# Minibinder edits against a Saccharomycetales glutaredoxin-like protein

Target sequence: MRISQYLLKSVTFYTRPQCGLCGTAKTNLMAAGKTVPFDYKEVNIDEPENKEFYDLYAFDVPVMKFEDGSSEKIVMHRITTEQAIETLNSL

Starting binder: NNHKKLTKKERKELEKVFKKAIKLAKKGEDKKIFNEFKKYMKKYGAKEVEEFMLEEIYGLQMNQEEFDKHYEEIIAVIKIFKAALKEFNQ

The predicted pose of the binder on its target:
């Protein structure tokens, strides 16, 4: 059984201060990590160095980019734990 | 930056525009919403209207029950606004 497969998955969580949906989405995402492990990255789009992501996602936060090195899927606004598990497994 | 800020009266007008946009989105009147946004971007400045829209969306997110009630319409309005903003800035 290959342990390295689960270490290839990552989720980038694009967020900002005063984001009303972000807390619930993050809680649900982290719960999914108990079932399907992934590397978690957080990006504050309001930081000046992150202007690229502000221009892309300001209207849509929270934005969750799921990746495994060869494919990606993006979920915006809301996510359930079940949806996060399904998304991780579909990579 | 005292000369580019929307007045309270102008913000009230934009609030009515946003609420109307939600109602129009329920009816599938996407082009009417698009044209209204372009009109107000011309009237008040695209940057000022964009800042208003972000504040309005972020405020709606603070009441998740109300946000969920109009979720599909809010998402549609966001997409239409982004398209209008992109066209206006070209």
């Amino acid at each position: 059984m290959r342990i390295s497969q689960y270490l290839l998955k990552s989720v980038t969580f694009y967020t900002r201060p005063q984001c009303g949906l972000c807390g619930t989405a993050k809680t649900n995402l982290m719960a999914a990590g108990k079932t399907v492990p992934f590397d978690y990255k957080e990006v504050n789009i309001d930081e000046p160095e992150n202007k690229e992501f502000y221009d892309l996602y300001a209207f849509d936060v929270p934005v969750m980019k799921f990746e495994d090195g060869s494919s990606e899927k993006i979920v915006m606004h809301r996510i359930t734990t079940e949806q996060a598990i399904e998304t991780l497994n579909s990579l | 930056n005292n000369h580019k800020k929307l007045t309270k009266k102008e913000r009230k007008e934009l609030e009515k525009v946003f609420k109307k946009a939600i109602k129009l989105a329920k009816k599938g009147e996407d082009k009417k919403i698009f044209n209204e946004f372009k009109k107000y971007m011309k009237k008040y400045g695209a940057k000022e209207v964009e800042e208003f829209m972000l504040e309005e969306i972020y405020g709606l997110q603070m009441n998740q029950e109300e946000f969920d009630k109009h979720y599909e319409e809010i998402i549609a309005v966001i997409k239409i606004f982004k398209a209008a903003l992109k066209e206006f800035n070209q």

All structures and effects on binding described here were computed predictions rather than measurements.

## E50M/Q64E

The binder was altered by E50M/Q64E, and its predicted grip on the target tightened. In binder helix 3, Met50 replaced a charged residue beside target Phe59, plausibly a better match for that ring. In helix 4, Gln64 had hydrogen-bonded to the target's Gly20 backbone. Glu64 instead hydrogen-bonded to target Thr24 and formed a salt bridge with Arg78, while still touching Leu21. Either edit could explain the gain, and this candidate became the incumbent.

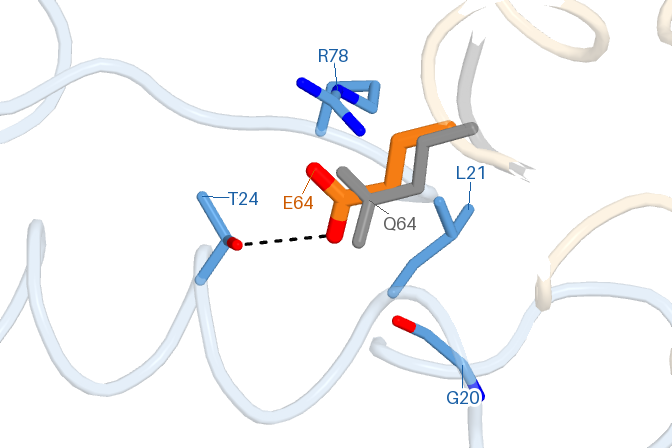
Q64E beside target Gly20, Leu21, Thr24 and Arg78, with the old side chain gray, the new one orange and target residues blue. Dashes in these pictures mark polar contacts in a single prediction; the discussion ignores those that don't recur across predictions.

## E64S/I78M

Once E64S/I78M was made, the binder was predicted to grip far more loosely than the incumbent. No reliable bound arrangement emerged. Serine was probably too short to replace Glu64's polar links, and methionine may have fitted target Phe59 less well than Ile78 did from binder helix 5.

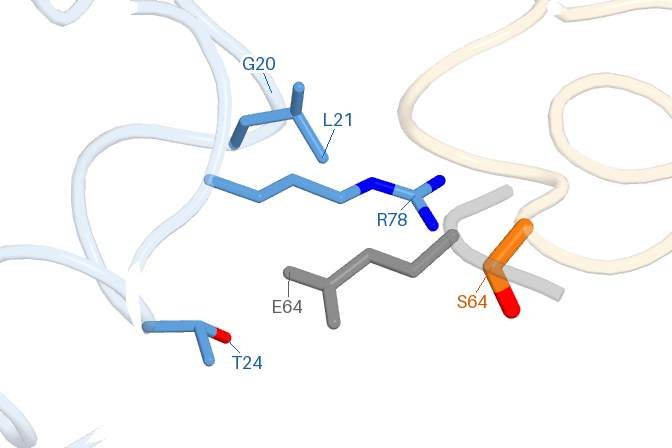
E64S with target Gly20, Leu21, Thr24 and Arg78.

## L54T/Y58F

With L54T/Y58F, the modelled hold on the target loosened sharply. In binder helix 3, Thr54 still touched target Ala58 and Phe59, but with a smaller, more polar side chain. Binder Phe58 lacked tyrosine's hydrogen bond to the Ala58 backbone and lay against target Arg16, Cys19 and Val61. Binder Glu64 also lost its salt bridge, so several causes were possible.

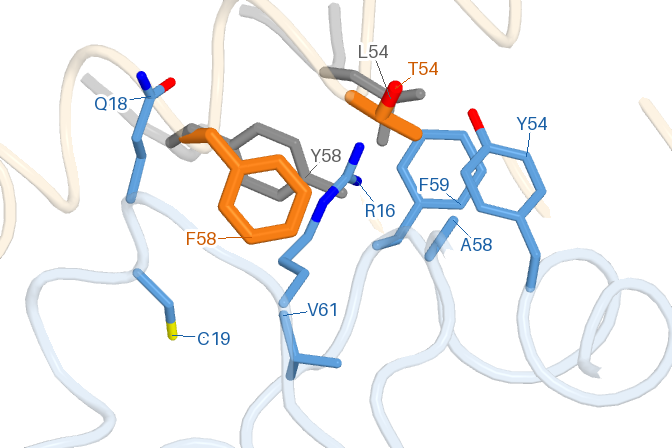
L54T/Y58F with target Arg16, Cys19, Ala58, Phe59 and Val61.

## L54F/Y71V

L54F/Y71V had essentially no predicted effect on binding, and the incumbent stayed. Binder Phe54 kept leucine's contacts and also reached target Tyr54, while Val71 in helix 5 gave up tyrosine's contact with target Arg78. A gain may have offset a loss, or both edits may have mattered little.

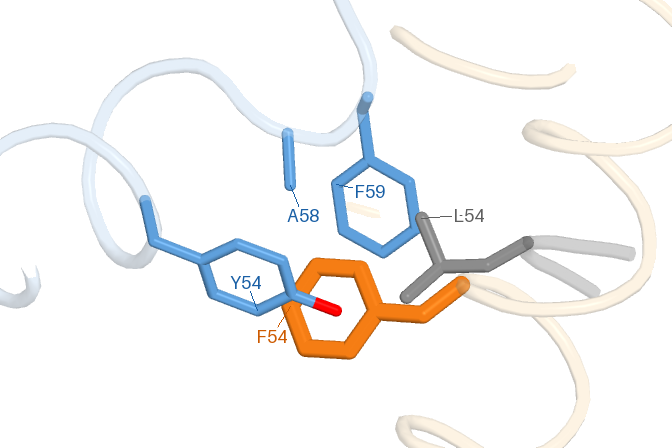
L54F with target Tyr54, Ala58 and Phe59.

## I75Y/F81P

The binding outlook for I75Y/F81P was predicted to be strongly negative. The model could not place this candidate with confidence. In binder helix 5, Ile75 had rested against target His77, and Phe81 against Phe59. Proline removed an aromatic ring and probably disturbed the helix, though the bulkier Tyr75 may also have contributed.

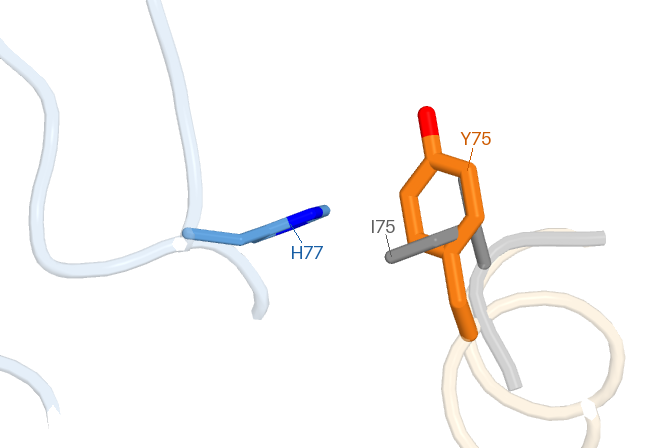
I75Y with target His77.

## Q61E/K82R

Q61E/K82R gave a much worse predicted binder. Gln61, in binder helix 3, had touched target Gly20 and Leu21 and hydrogen-bonded to the Val61 backbone. Glu61 kept only Leu21, perhaps because a charged carboxylate cannot donate hydrogen bonds as an amide can. In helix 5, Arg82 preserved lysine's contact with target Phe59 and salt bridge with Asp60, adding a bond to the Leu56 backbone. Suspicion therefore fell mainly on Glu61.

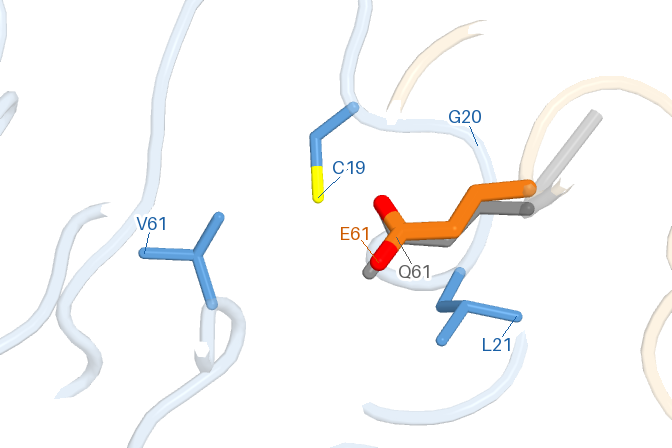
Q61E with target Cys19, Gly20, Leu21 and Val61.

## Q61R/E64D

The binder was altered by Q61R/E64D, and its computed grip weakened greatly. Binder Arg61 lay against target Cys19 and Leu21 without glutamine's backbone hydrogen bond. Asp64 kept the negative charge but only grazed target Thr24, losing Leu21 and Arg78, which suggested that reach mattered there.

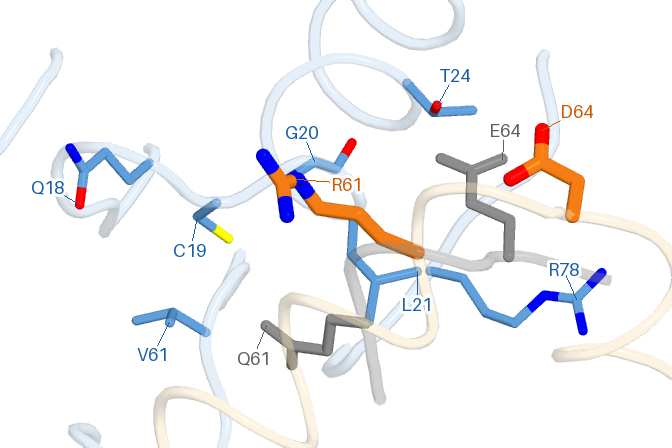
Q61R/E64D with target Cys19, Gly20, Leu21, Thr24, Val61 and Arg78.

## Q61E/D68A

Once Q61E/D68A was made, the binder was expected to hold on far less tightly than the incumbent. Binder Glu61 bonded through its main chain to target Gly20 and Leu21 but lost the link to Val61. Ala68 in helix 4 could not keep aspartate's salt bridge with target Arg78, and Glu64's bridge disappeared too, leaving that arginine without either acidic partner.

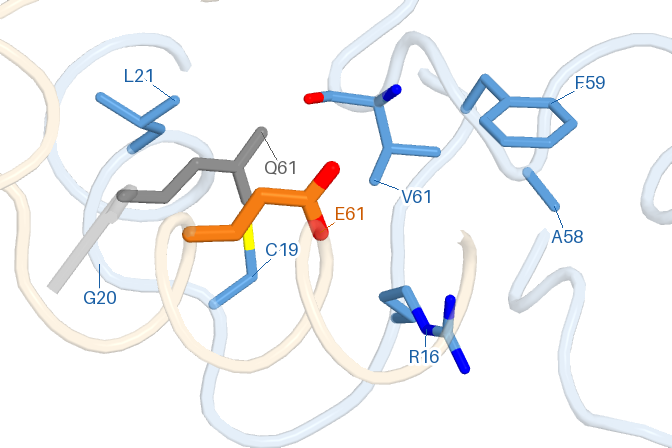
Q61E with target Gly20, Leu21, Ala58, Phe59 and Val61.

## M50R/Q61A

With M50R/Q61A, the predicted hold slackened markedly. Binder Arg50 still touched target Phe59 but put a charge back beside it. Ala61 retained only the contact with target Leu21, again pointing to a role for glutamine's amide.

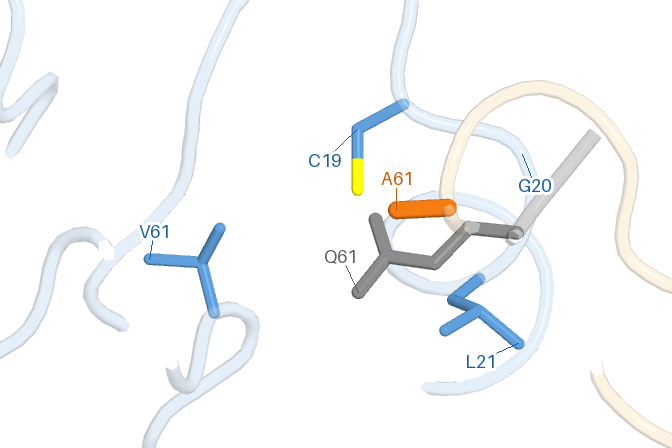
Q61A with target Cys19, Gly20, Leu21 and Val61.

## T7S/Y58F

T7S/Y58F was predicted to be favorable for binding, and this candidate became the incumbent. Binder position 7, in a loop, made no lasting target contact as either residue. Phe58 stayed against target Arg16 but let go of Ala58. Meanwhile, binder Gln61 formed main-chain hydrogen bonds with target Gly20 and Leu21, and Met53 touched Phe59. Losing the hydroxyl may have let helix 3 settle differently, although Y58F was never tested alone. The result also cast suspicion on Thr54 in the earlier L54T/Y58F candidate.

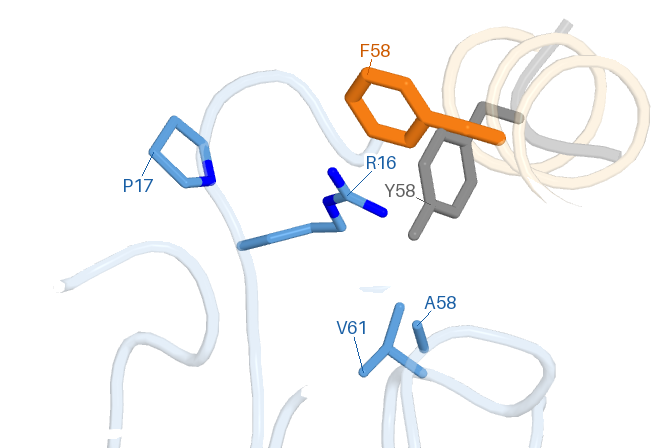
Y58F with target Arg16, Pro17, Ala58 and Val61.

## L54V/M62S

The computed outlook for L54V/M62S was negative. Binder Val54 still touched target Ala58 and Phe59. In the same helix, Ser62 exchanged methionine's packing against target Gln18 for a hydrogen bond to its backbone. Both side chains were smaller, and the new bond apparently did not make up for the lost bulk.

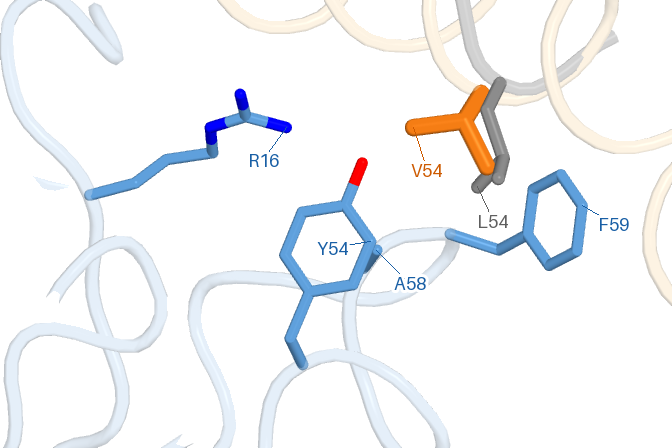
L54V with target Arg16, Tyr54, Ala58 and Phe59.

## E64D/I78P

E64D/I78P made a far worse binder in the prediction. No trustworthy complex was obtained. The incumbent's Glu64 touched target Leu21 and hydrogen-bonded to Thr24, now without the salt bridge, and aspartate probably fell short of them. Pro78 likely distorted binder helix 5 where it met target Phe59.

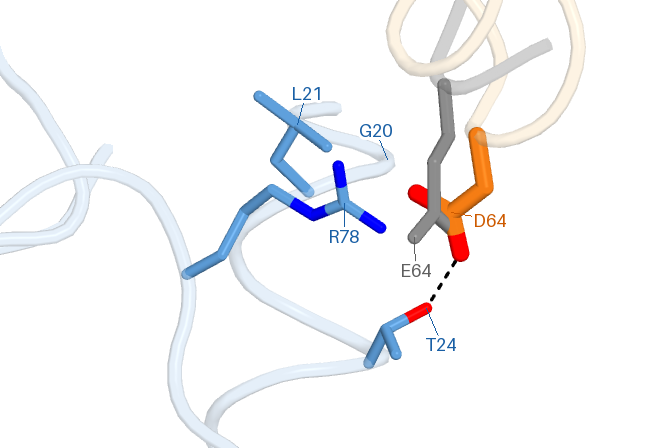
E64D with target Gly20, Leu21, Thr24 and Arg78.

## Q61E/K82R on the Phe58 incumbent

The newer incumbent was altered by Q61E/K82R, and its predicted grip loosened drastically. This time the binder's position was left uncertain. Its Gln61 had been hydrogen-bonding to the backbone of target Ala58, Phe59 and Val61, an arrangement glutamate was probably unable to sustain. A contribution from Arg82 could not be excluded.

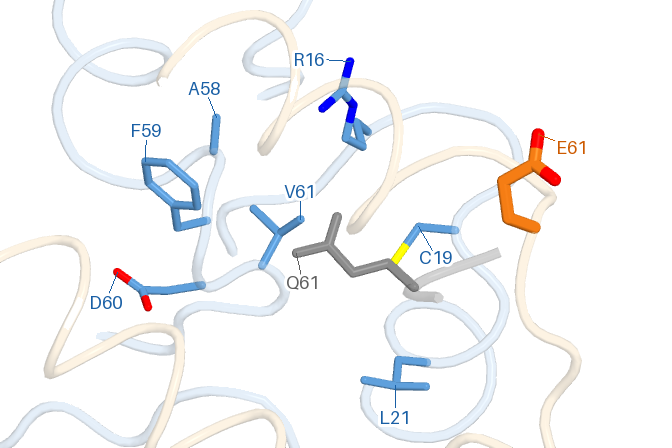
Q61E, laid onto the earlier design's pose, with target Leu21, Ala58, Phe59, Asp60 and Val61.

## I75H/K82S

Once I75H/K82S was made, the modelled grip was much weaker than the incumbent's. Binder His75 kept the contact with target His77, but Ser82 lost the salt bridge to Asp60 and only brushed Phe59. Binder Phe58 also left target Arg16, and Gln61 lost its main-chain bonds, suggesting a wider shift across the interface.

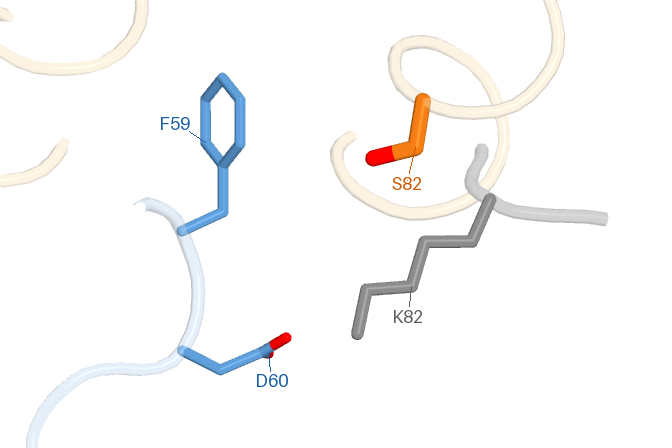
K82S with target Phe59 and Asp60.

## F58Y/M62S

With F58Y/M62S, the predicted hold fell off steeply. Binder Tyr58 hydrogen-bonded to target Arg16 and the Ala58 backbone, but Ser62 lost touch with Gln18. Binder Gln61's main-chain bonds and Met53's contact with target Phe59 vanished as well. Tyrosine's extra bonds may have come at the expense of the helix's overall fit.

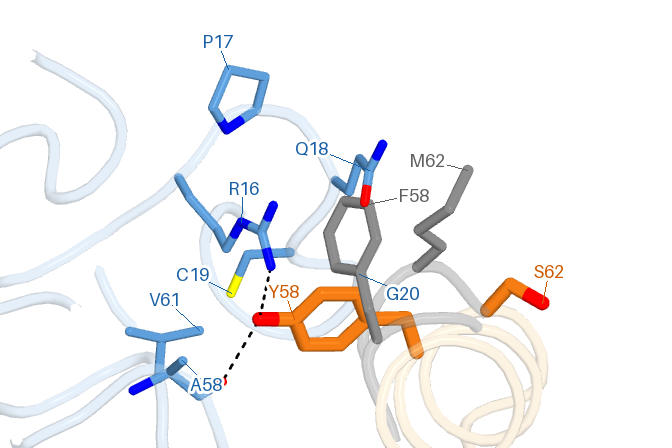
F58Y/M62S with target Arg16, Gln18, Gly20, Ala58 and Val61.

## M62A/I78V

M62A/I78V was computed to be highly unfavorable. Binder Ala62 no longer reached target Gln18, and Val78 still met Phe59 with a shorter side chain. Reduced nonpolar packing was a plausible cause, though these modest contact changes did not fully explain so large a drop.

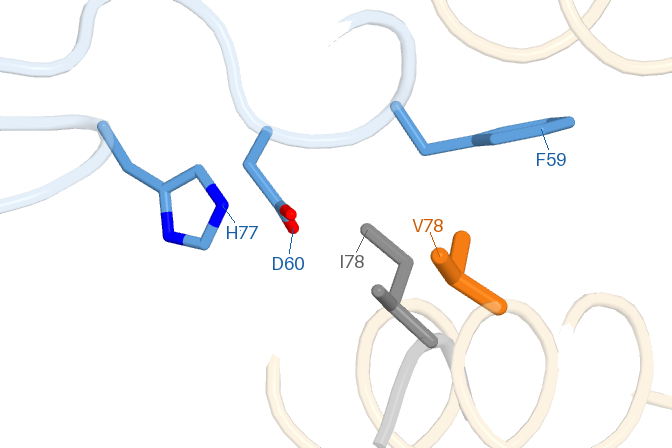
I78V with target Phe59, Asp60 and His77.

## E64K/F81M

The predicted outlook for E64K/F81M was very poor. The model found no convincing way to seat the binder. Lys64 reversed the charge near target Arg78, possibly repelling it, while Met81 removed an aromatic partner of target Phe59.

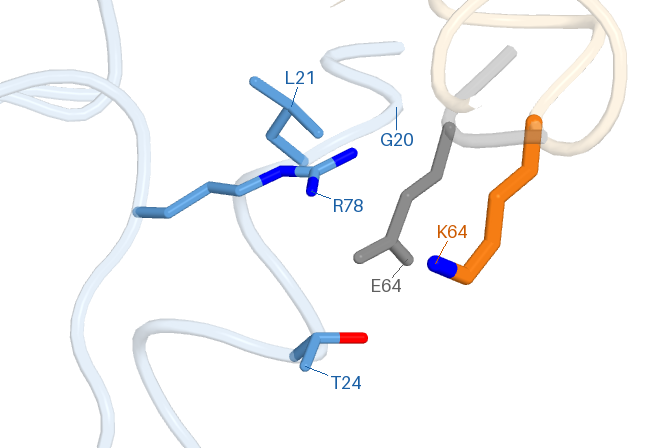
E64K with target Gly20, Leu21, Thr24 and Arg78.

## Final design and target preferences

The best design carried T7S/E50M/Y58F/Q64E. It had a confidently modelled interface and was predicted to bind far better than the starting binder.

Final sequence: NNHKKLSKKERKELEKVFKKAIKLAKKGEDKKIFNEFKKYMKKYGAKEVMEFMLEEIFGLQMNEEEFDKHYEEIIAVIKIFKAALKEFNQ

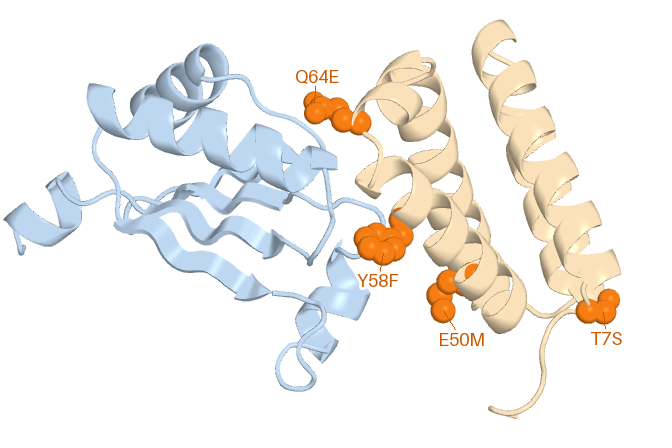
The whole final complex, with the target pale blue, the binder pale orange and the side chains that differ from the start as orange spheres.

Because edits came in pairs, preferences at single positions remained inferences. The predictions favored a largely nonpolar surround for the target's loop residue Phe59, supplied by binder Met50, Met53, Leu54, Ile57, Ile78 and Phe81. Position 54 appeared to accept leucine or phenylalanine more readily than threonine or valine.

They also favored binder Gln61, whose neutral amide suited the target backbone around Ala58, Phe59 and Val61. Beside it, Phe58 against target Arg16 and Met62 against Gln18 provided bulk. Glu64 had the length to reach target Leu21 and Thr24, with binder Phe67 also covering Leu21. Binder Asp68 and Lys82 supplied opposite charges to target Arg78 and Asp60, while Tyr71 and Ile75 lay against His77.

The predictions argued against replacing binder Gln61, shortening Glu64 or reversing its charge, trimming Met62, removing the charges at 68 or 82, and putting proline into helix 5.